The target is the MYG1 exonuclease, with this sequence: MYENFVEEVDAVDNGISQWEEGEPRYVLTTTLSARVARLNPTWNQPNQDTEAGFKRAMDLVREEFLQRVGFYQHSWLPARALVEEALAQRFQVDPSGEIVELAKGGCPWKEHLYHLESGLSPPVTIAFVIYTDQAGQWRVQCVPKEPHSFQSRLPLPEPWRGLRDEALDQVSGIPGCIFVHTSGFIGGHHTREGALSMARATLAQRPCVPQVPY

The starting design is a 94-residue helical minibinder: MSELYRRLEELIEELMRMARRGGSRAEIIDVLFRALDEMSMESDDPEDREFILQLMMASHDLEWEIGPGDSPERYVAAILRAYMRLKARRERRR

Backbone model:
Amino acid sequence: MYENFVEEVDAVDNGISQWEEGEPRYVLTTTLSARVARLNPTWNQPNQDTEAGFKRAMDLVREEFLQRVGFYQHSWLPARALVEEALAQRFQVDPSGEIVELAKGGCPWKEHLYHLESGLSPPVTIAFVIYTDQAGQWRVQCVPKEPHSFQSRLPLPEPWRGLRDEALDQVSGIPGCIFVHTSGFIGGHHTREGALSMARATLAQRPCVPQVPY
Amino acid sequence: MSELYRRLEELIEELMRMARRGGSRAEIIDVLFRALDEMSMESDDPEDREFILQLMMASHDLEWEIGPGDSPERYVAAILRAYMRLKARRERRR
């Protein structure tokens, strides 16, 4: 099952991934989701044929395609409004306007943020997105330098990275921390105020010249 | 086969077993993130650290790409897809 599942996922992923690069992908995804929403959703039919291996694989490919379209229609597209609102409120979160708060918890914010960021007035490059995770705890996530980059515009401070709980509290001076990832791209705190403190402390430590790691 | 790939594939298989035994998404995420952090801290290879970071970032994105009503199994399946895509991309560069 694992090997068959991987093969079926690869087939769907190859067909979709060629549409997912850059601005044309953003526009195409928005348009495709709207067009698919007008299709009859009862097209999905169980397959009971004696060629079960091939037809089950085709059913899984179809199911994965429809699930991915459903994601774009029901999660990704609605997240645009959430990111628009978060950007509009950014100065109420922090005077810098560099910290964005997602009002309804985590959402697929990245592509929307890059798209909307170019139109901000005043122009501000966003450094952090804060939101509640599925357990109701808070995350502070660094915005990547560019789409699909693994490098953060401003990562969380190096002394915090890889630490958790009380060890992190002591190093950061912020009580109630949960963790900071070893690369510094994301951290967690029990409260909104703590997550905001982590982002603010990181902004305050932003160097005027590049820091060189030892 | 790379030792990193072997360890990550074993981890993903364990996450799938957890999901099938009724483990919650929150439990799966906690195990995944701790394991990825540990592997990153243990690694001296910059390319391996980069790969682990990419998978971690994708895994965080998948928390809300996979709807809250979807099974933990679908979350793990999405992790597997992200892993395979990253692996294929890295191997094409080699």

The binder lays its third helix across a site running from the target's Phe150 and Phe185, past Arg139 and Lys110, to a patch around Gly106, Cys107 and Tyr131. Its second helix meets the target loop bearing His181 and Thr182, and its fourth lies along a charged edge. All structures and binding outcomes here are computed predictions, not measurements. Each round edits the working design, the best binder so far.

We begin with Arg25Leu in helix 2, where the arginine only grazes the target's Gln134. With this edit present, the binder's predicted hold stays about the same. The leucine and the binder's Glu63 both settle against that glutamine as the pose adjusts, apparently to little benefit, so we keep the starting design.

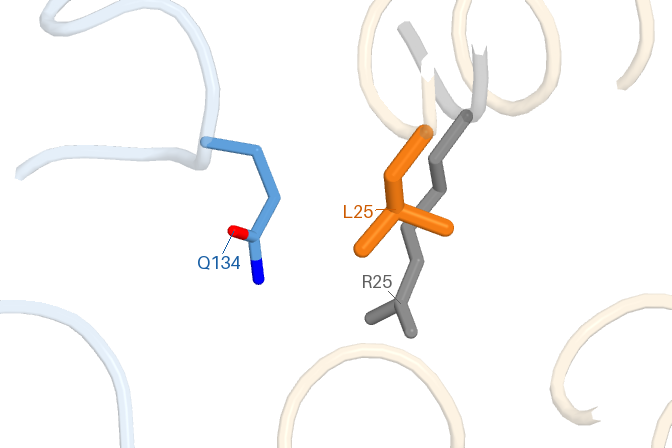
Arg25Leu beside the target's Gln134, with the old side chain in gray, the new one in orange and the target in blue. Each close-up shows one of several predicted models, with close polar atoms joined by dashes; a bond that most other predictions lack is treated as absent in the text.

Next come Asp61Asn, Glu65Lys and Ala77Pro. In helix 3, Asp61 forms a salt bridge with the target's Lys110 and Glu65 rests on its Phe71; Ala77, in helix 4, has no regular partner. Placed in the working design, these edits shift predicted binding very unfavorably, and no reliable pose emerges. Removing a bridging charge, reversing another and putting proline in a helix could each be responsible. None is kept.

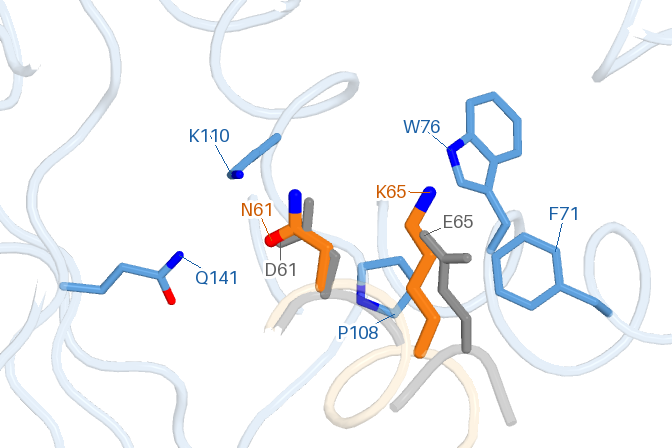
Glu65Lys and Asp61Asn, laid onto the earlier pose, with the target's Phe71, Trp76, Pro108, Lys110 and Gln141.

Glu65Asp and Ala77Gly shorten the acid lying on the target's Phe71 and trim the same unengaged alanine. Against the working design, the pair likely ties on binding and is set aside. The aspartate still reaches that ring in an adjusted pose, suggesting some latitude in side-chain length.

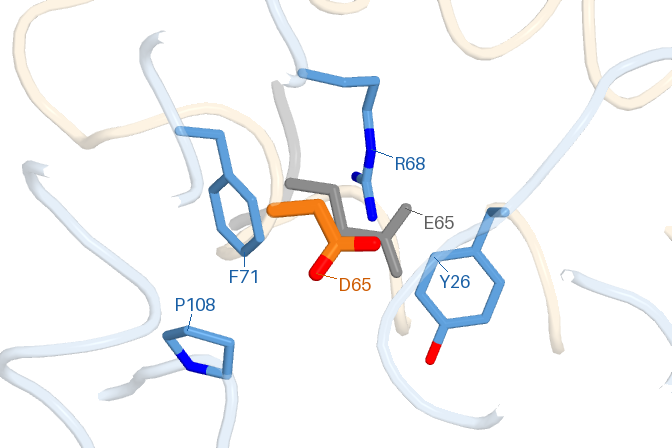
Glu65Asp with the target's Tyr26, Arg68, Phe71 and Pro108.

Met57His and His60Tyr change the middle of helix 3. Met57 lies against the target's Phe150 and Phe185, while His60 hydrogen-bonds to its Arg139 and touches its Ile186. Provided both edits are present, the binder's hold is predicted to tighten. His57 keeps both phenylalanines as partners, and Tyr60 fits against the target's Arg139, Phe185 and Ile186. The larger ring may cover this partly hydrophobic surface well enough to repay the lost hydrogen bond, though we cannot divide the credit. Both are carried forward.

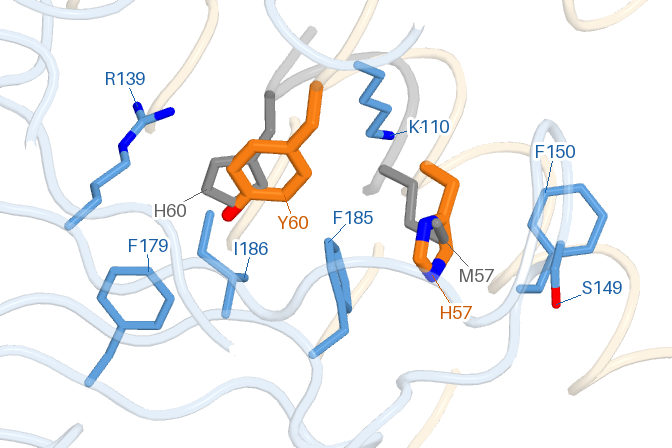
His60Tyr and Met57His among the target's Lys110, Arg139, Ser149, Phe150, Phe179, Phe185 and Ile186.

Gln54Lys alters a helix 3 residue that leans on the target's Phe150. Placed in the working design, it leaves predicted binding about where it was. Lysine leans on the same ring, probably because either side chain can offer it a run of methylene groups. Gln54 stays.

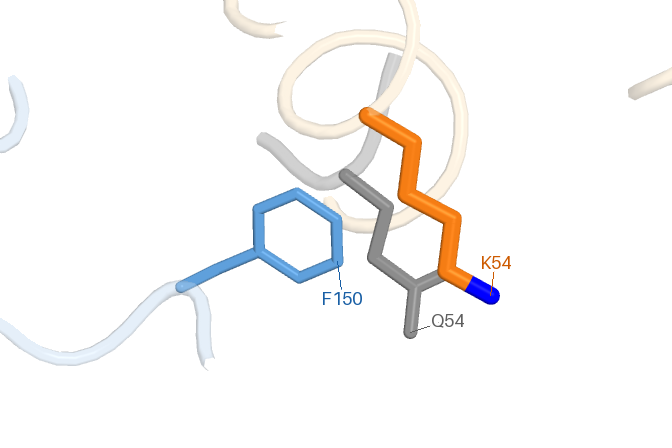
Gln54Lys beside the target's Phe150.

The next round combines Glu9Asp, Tyr60Lys and Asp70Gly. Glu9, in helix 1, pairs with the target's Arg38, Tyr60 covers its Arg139, Phe185 and Ile186, and the loop residue Asp70 makes no lasting contact. Against the working design, the set likely loses on binding and is dropped. Asp9 lets go of its partner, and Lys60, though still touching Phe185, brings a positive charge close to Arg139. The binder's Glu63 also loses its salt bridge to that arginine, so repulsion there plausibly contributes.

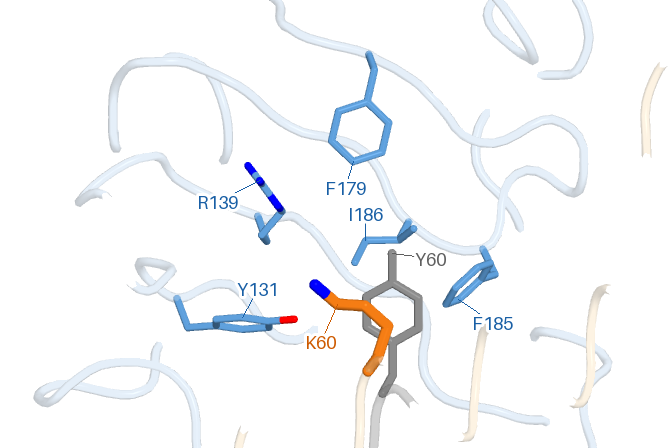
Tyr60Lys with the target's Tyr131, Arg139, Phe179, Phe185 and Ile186.

His57Gln and Glu63Gln both fall in helix 3. His57 sits on the target's Phe150 and Phe185; Glu63 bridges to its Arg139 and meets its Gln134 through packing and a backbone hydrogen bond. With these edits present, the hold is expected to loosen. Gln57 keeps both rings and adds a hydrogen bond to the Phe150 backbone, but Gln63 disengages, and the binder's Tyr60 trades the target's Arg139 and Phe185 for its Tyr131 and Gln141. The missing charge seems the likelier cause. Neither edit is retained.

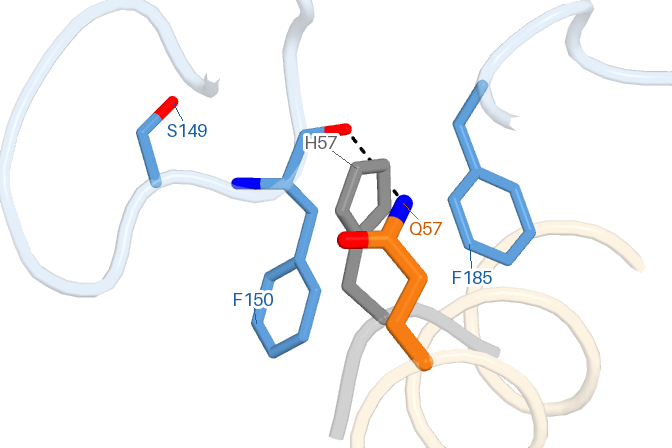
His57Gln with the target's Ser149, Phe150 and Phe185.

Glu63Gln now comes with Arg74Gln, replacing both the partner of the target's Arg139 and a helix 4 arginine that rests on its Gln67. In the working design, the pair shifts computed binding sharply for the worse and is discarded. Neither glutamine engages the target, and the binder's Asp37, Leu53 and Tyr60 lose contacts too, suggesting a disturbance that spreads along the interface.

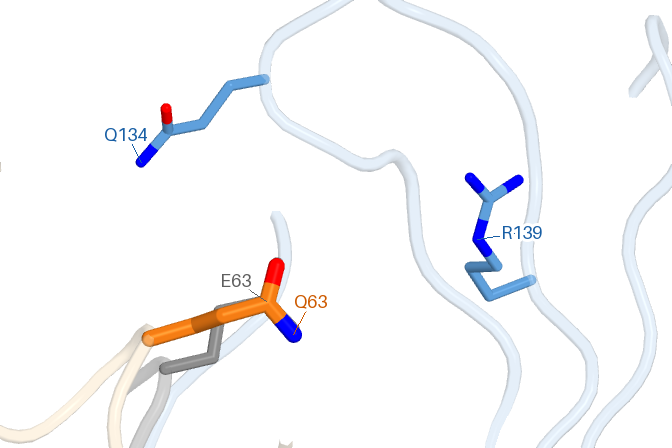
Glu63Gln with the target's Gln134 and Arg139.

Ile29Ala, Phe33Met and Glu63Met all surround the target's Arg139. From helix 2, Ile29 and Phe33 brush it, the former also grazing the target's Gln134, while Glu63 supplies the salt bridge. Against the working design, this trio likely loses heavily on binding. None of the new side chains stays in touch with the target, and the binder's Tyr60 slips off the arginine. Methionine cannot replace an acid's charge, though the helix 2 edits may add to the cost. We keep none.

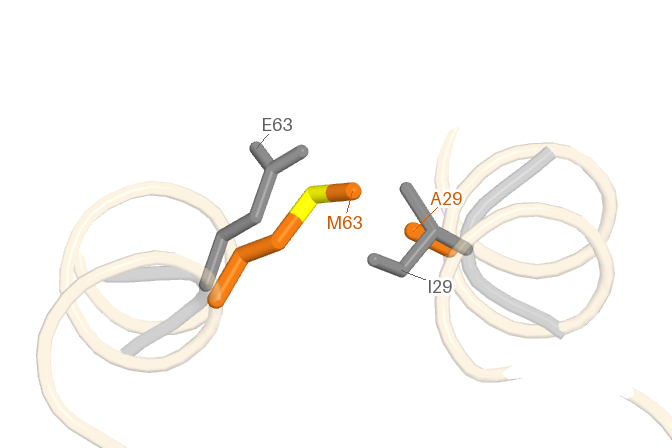
Glu63Met and Ile29Ala, with the old binder laid onto the new pose and no target residue near enough to draw.

Then come Asp37His, Asp70Ser and Met84Tyr. Asp37, in helix 2, touches the target's His181 and hydrogen-bonds to the side chain and backbone of its Thr182. Asp70 is unengaged, and Met84, in helix 4, skims the target's Ala34. With all three present, the modelled hold loosens, so they are left behind. His37 lies against the target's Gly162 and His181 without bonding to Thr182, and the other two find no partner. A compact carboxylate probably suits that loop's hydrogen-bond donors better.

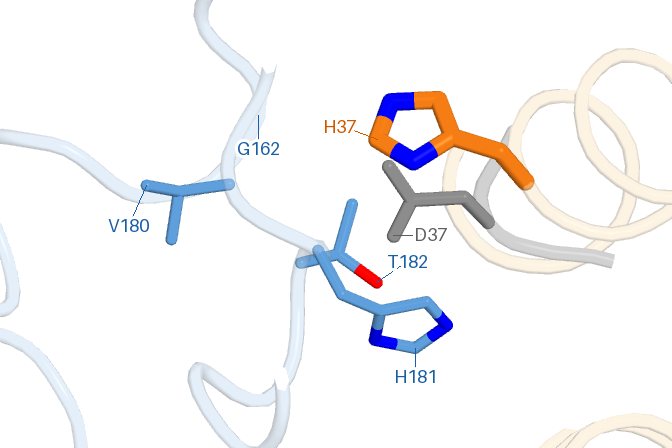
Asp37His with the target's Gly162, Val180, His181 and Thr182.

Arg74Tyr, Ala77Val and Arg81Gln resurface helix 4, where Arg74 rests on the target's Gln67, Ala77 is free and Arg81 just reaches the target's Glu64. Placed in the working design, they shift predicted binding unfavorably and are not adopted. Tyr74 only skims the target's Glu63 and Gln67, Val77 grazes its Leu60, and Gln81 is out of contact. Taking two arginines away from an acidic stretch may weaken electrostatic attraction.

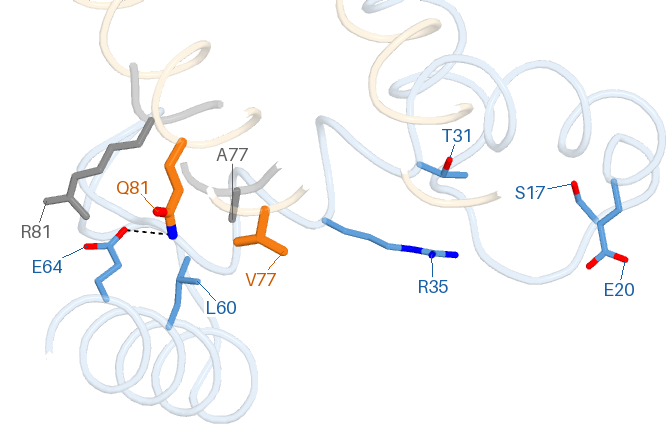
Arg81Gln and Ala77Val with the target's Ser17, Glu20, Thr31, Arg35, Leu60 and Glu64.

Glu13Trp, Glu65Phe and Ala88Arg span three helices. Glu13 forms a salt bridge with the target's Arg38, Glu65 lies on its Phe71, and Ala88 has no partner. Against the working design, the combination likely loses on binding and is dropped. Phe65 keeps the existing contact, while Trp13 and Arg88 make none that lasts. The binder may simply have given up a salt bridge for no new packing.

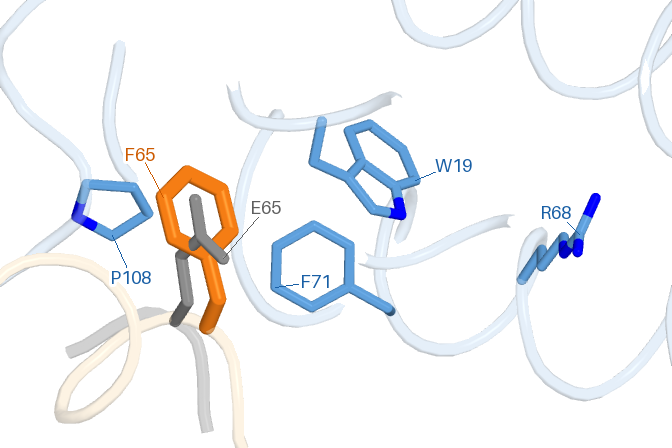
Glu65Phe with the target's Trp19, Arg68, Phe71 and Pro108.

Trp64Leu changes a helix 3 residue that spreads over the target's Gly106, Cys107, Tyr131, Asp133 and Gln134. Provided leucine is present, the hold is predicted to tighten. Leu64 keeps Gly106, Cys107 and Tyr131 and releases the polar pair as the binder repositions. The contacts alone do not explain the gain, but a smaller hydrophobic group may seat more easily here. The edit joins the working design.

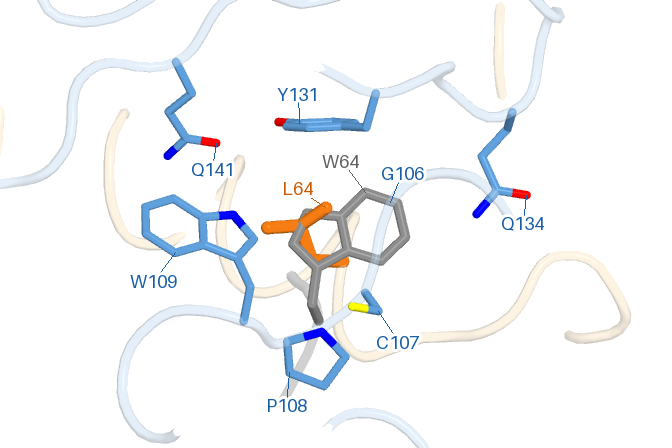
Trp64Leu with the target's Gly106, Cys107, Pro108, Trp109, Tyr131, Gln134 and Gln141.

Gln54Lys returns in this new background, with the glutamine still on the target's Phe150. Placed in the working design, it leaves computed binding essentially unchanged. Lysine again seems an even substitute on that ring, although the binder's Leu53 comes away from the target's Phe185. We stay with glutamine.

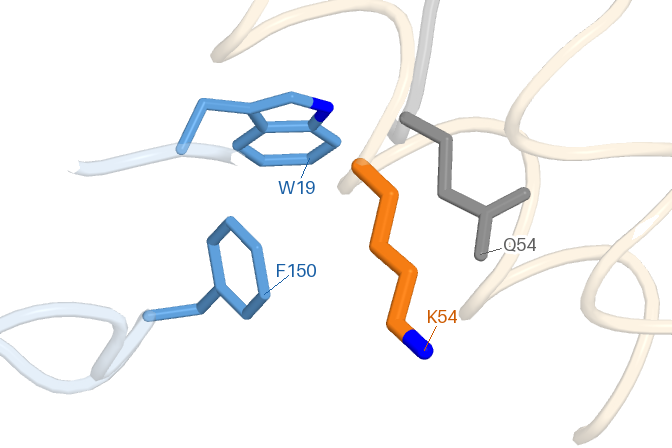
Gln54Lys with the target's Trp19 and Phe150.

Glu63Gln is next made alone, at the acid that pairs with the target's Arg139. Against the working design, it likely loses on binding by a wide margin and is rejected. Gln63 merely brushes the target's Gln134 and Arg139, and the altered pose puts the binder's Arg81 near the target's Arg68. Since glutamine nearly matches glutamate in shape, the charge is very probably what matters, consistent with every earlier replacement here.

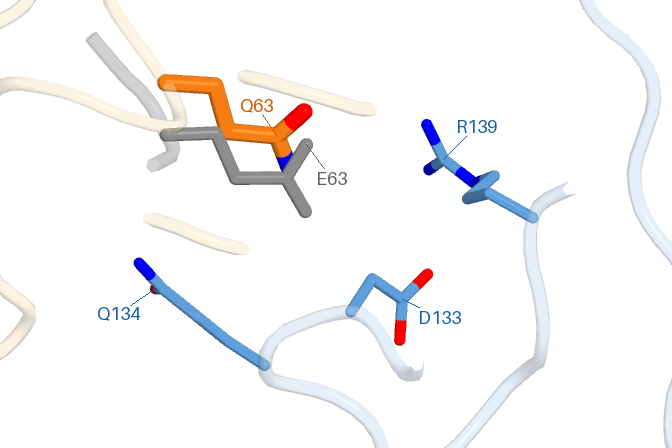
Glu63Gln with the target's Asp133, Gln134 and Arg139.

Arg25Gly, Leu53His and Arg94Phe follow. Arg25 grazes the target's Gln134, Leu53 in helix 3 sits on its Phe185, and the terminal Arg94 is unengaged. With these edits present, the hold is expected to tighten, and all three go forward. His53 hydrogen-bonds to the target's Thr182 and touches its Ser183. The binder's Phe33 and Asp37 gain contact with the target's His181, while its Glu65 loses a backbone hydrogen bond with the target's Ser75. Gly25 and Phe94 have no partners, so a better polar match at 53 is a plausible explanation, though it is not isolated.

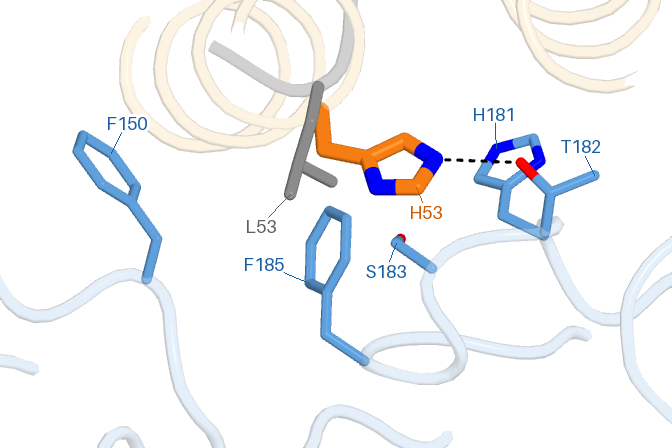
Leu53His with the target's Phe150, His181, Thr182, Ser183 and Phe185.

Glu10Ala, Gln54Lys and Ala58Leu come together. Gln54 rests on the target's Phe150, whereas Glu10 in helix 1 and Ala58 in helix 3 make no regular contact. Placed in the working design, they shift predicted binding favorably and are kept. Leu58 now joins Lys54 on that ring, Ala10 stays clear, and the binder's Asp61 loses some packing against the target's Lys110. Since Gln54Lys alone ties twice, extra hydrophobic cover from leucine is the natural reading, though Glu10Ala or a joint effect could contribute.

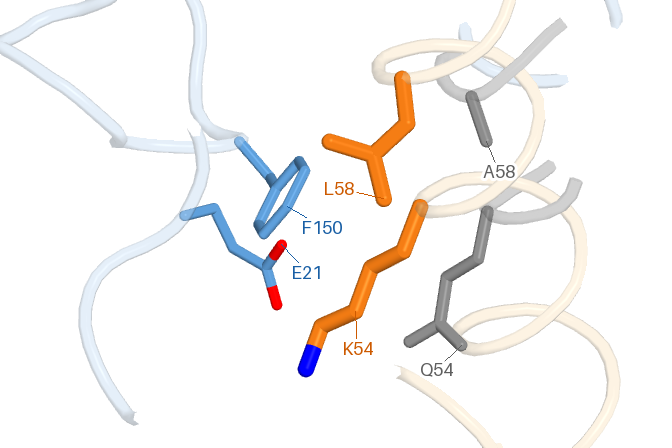
Ala58Leu and Gln54Lys with the target's Glu21 and Phe150.

The resulting design is the best overall, with a confidently modelled interface and far better predicted binding than the start: MSELYRRLEALIEELMRMARRGGSGAEIIDVLFRALDEMSMESDDPEDREFIHKLMHLSYDLELEIGPGDSPERYVAAILRAYMRLKARRERRF

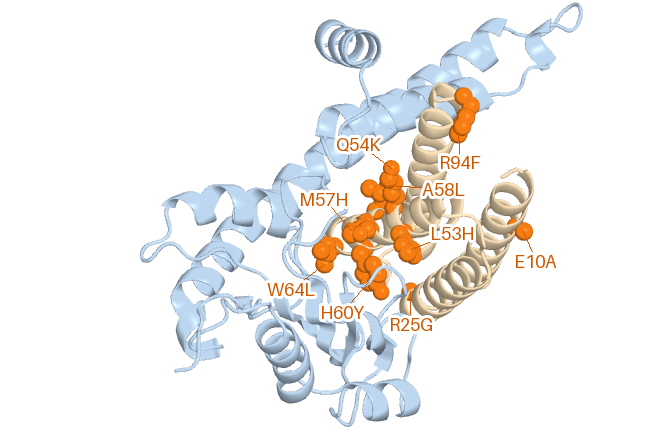
The final complex, with the target in pale blue, the binder in pale orange and side chains that differ from the start as orange spheres.

What the predictions favor most clearly is glutamate at binder position 63, facing the target's Arg139. Around it, they favor leucine over tryptophan at 64, against the target's Gly106, Cys107 and Tyr131, and tyrosine at 60 together with histidine at 57, over its Phe150, Phe185 and Ile186. Evidence from grouped edits also supports leucine at 58 on Phe150, with aspartate at 37 and histidine at 53 hydrogen-bonding to the target's His181 and Thr182 loop. Binder position 54 accepts glutamine or lysine, and 65 accepts either acid.

The predictions argue against neutralizing the binder's Glu63 and, less directly, against a positive charge at 60, proline within helix 4, or stripping that helix of Arg74 and Arg81. They also lean toward keeping the binder's Asp61 opposite the target's Lys110, and its Glu9 and Glu13 within reach of the target's Arg38. Overall, the favored binder covers the target's aromatic rings with side chains that fit while keeping the neighboring charge pairs intact.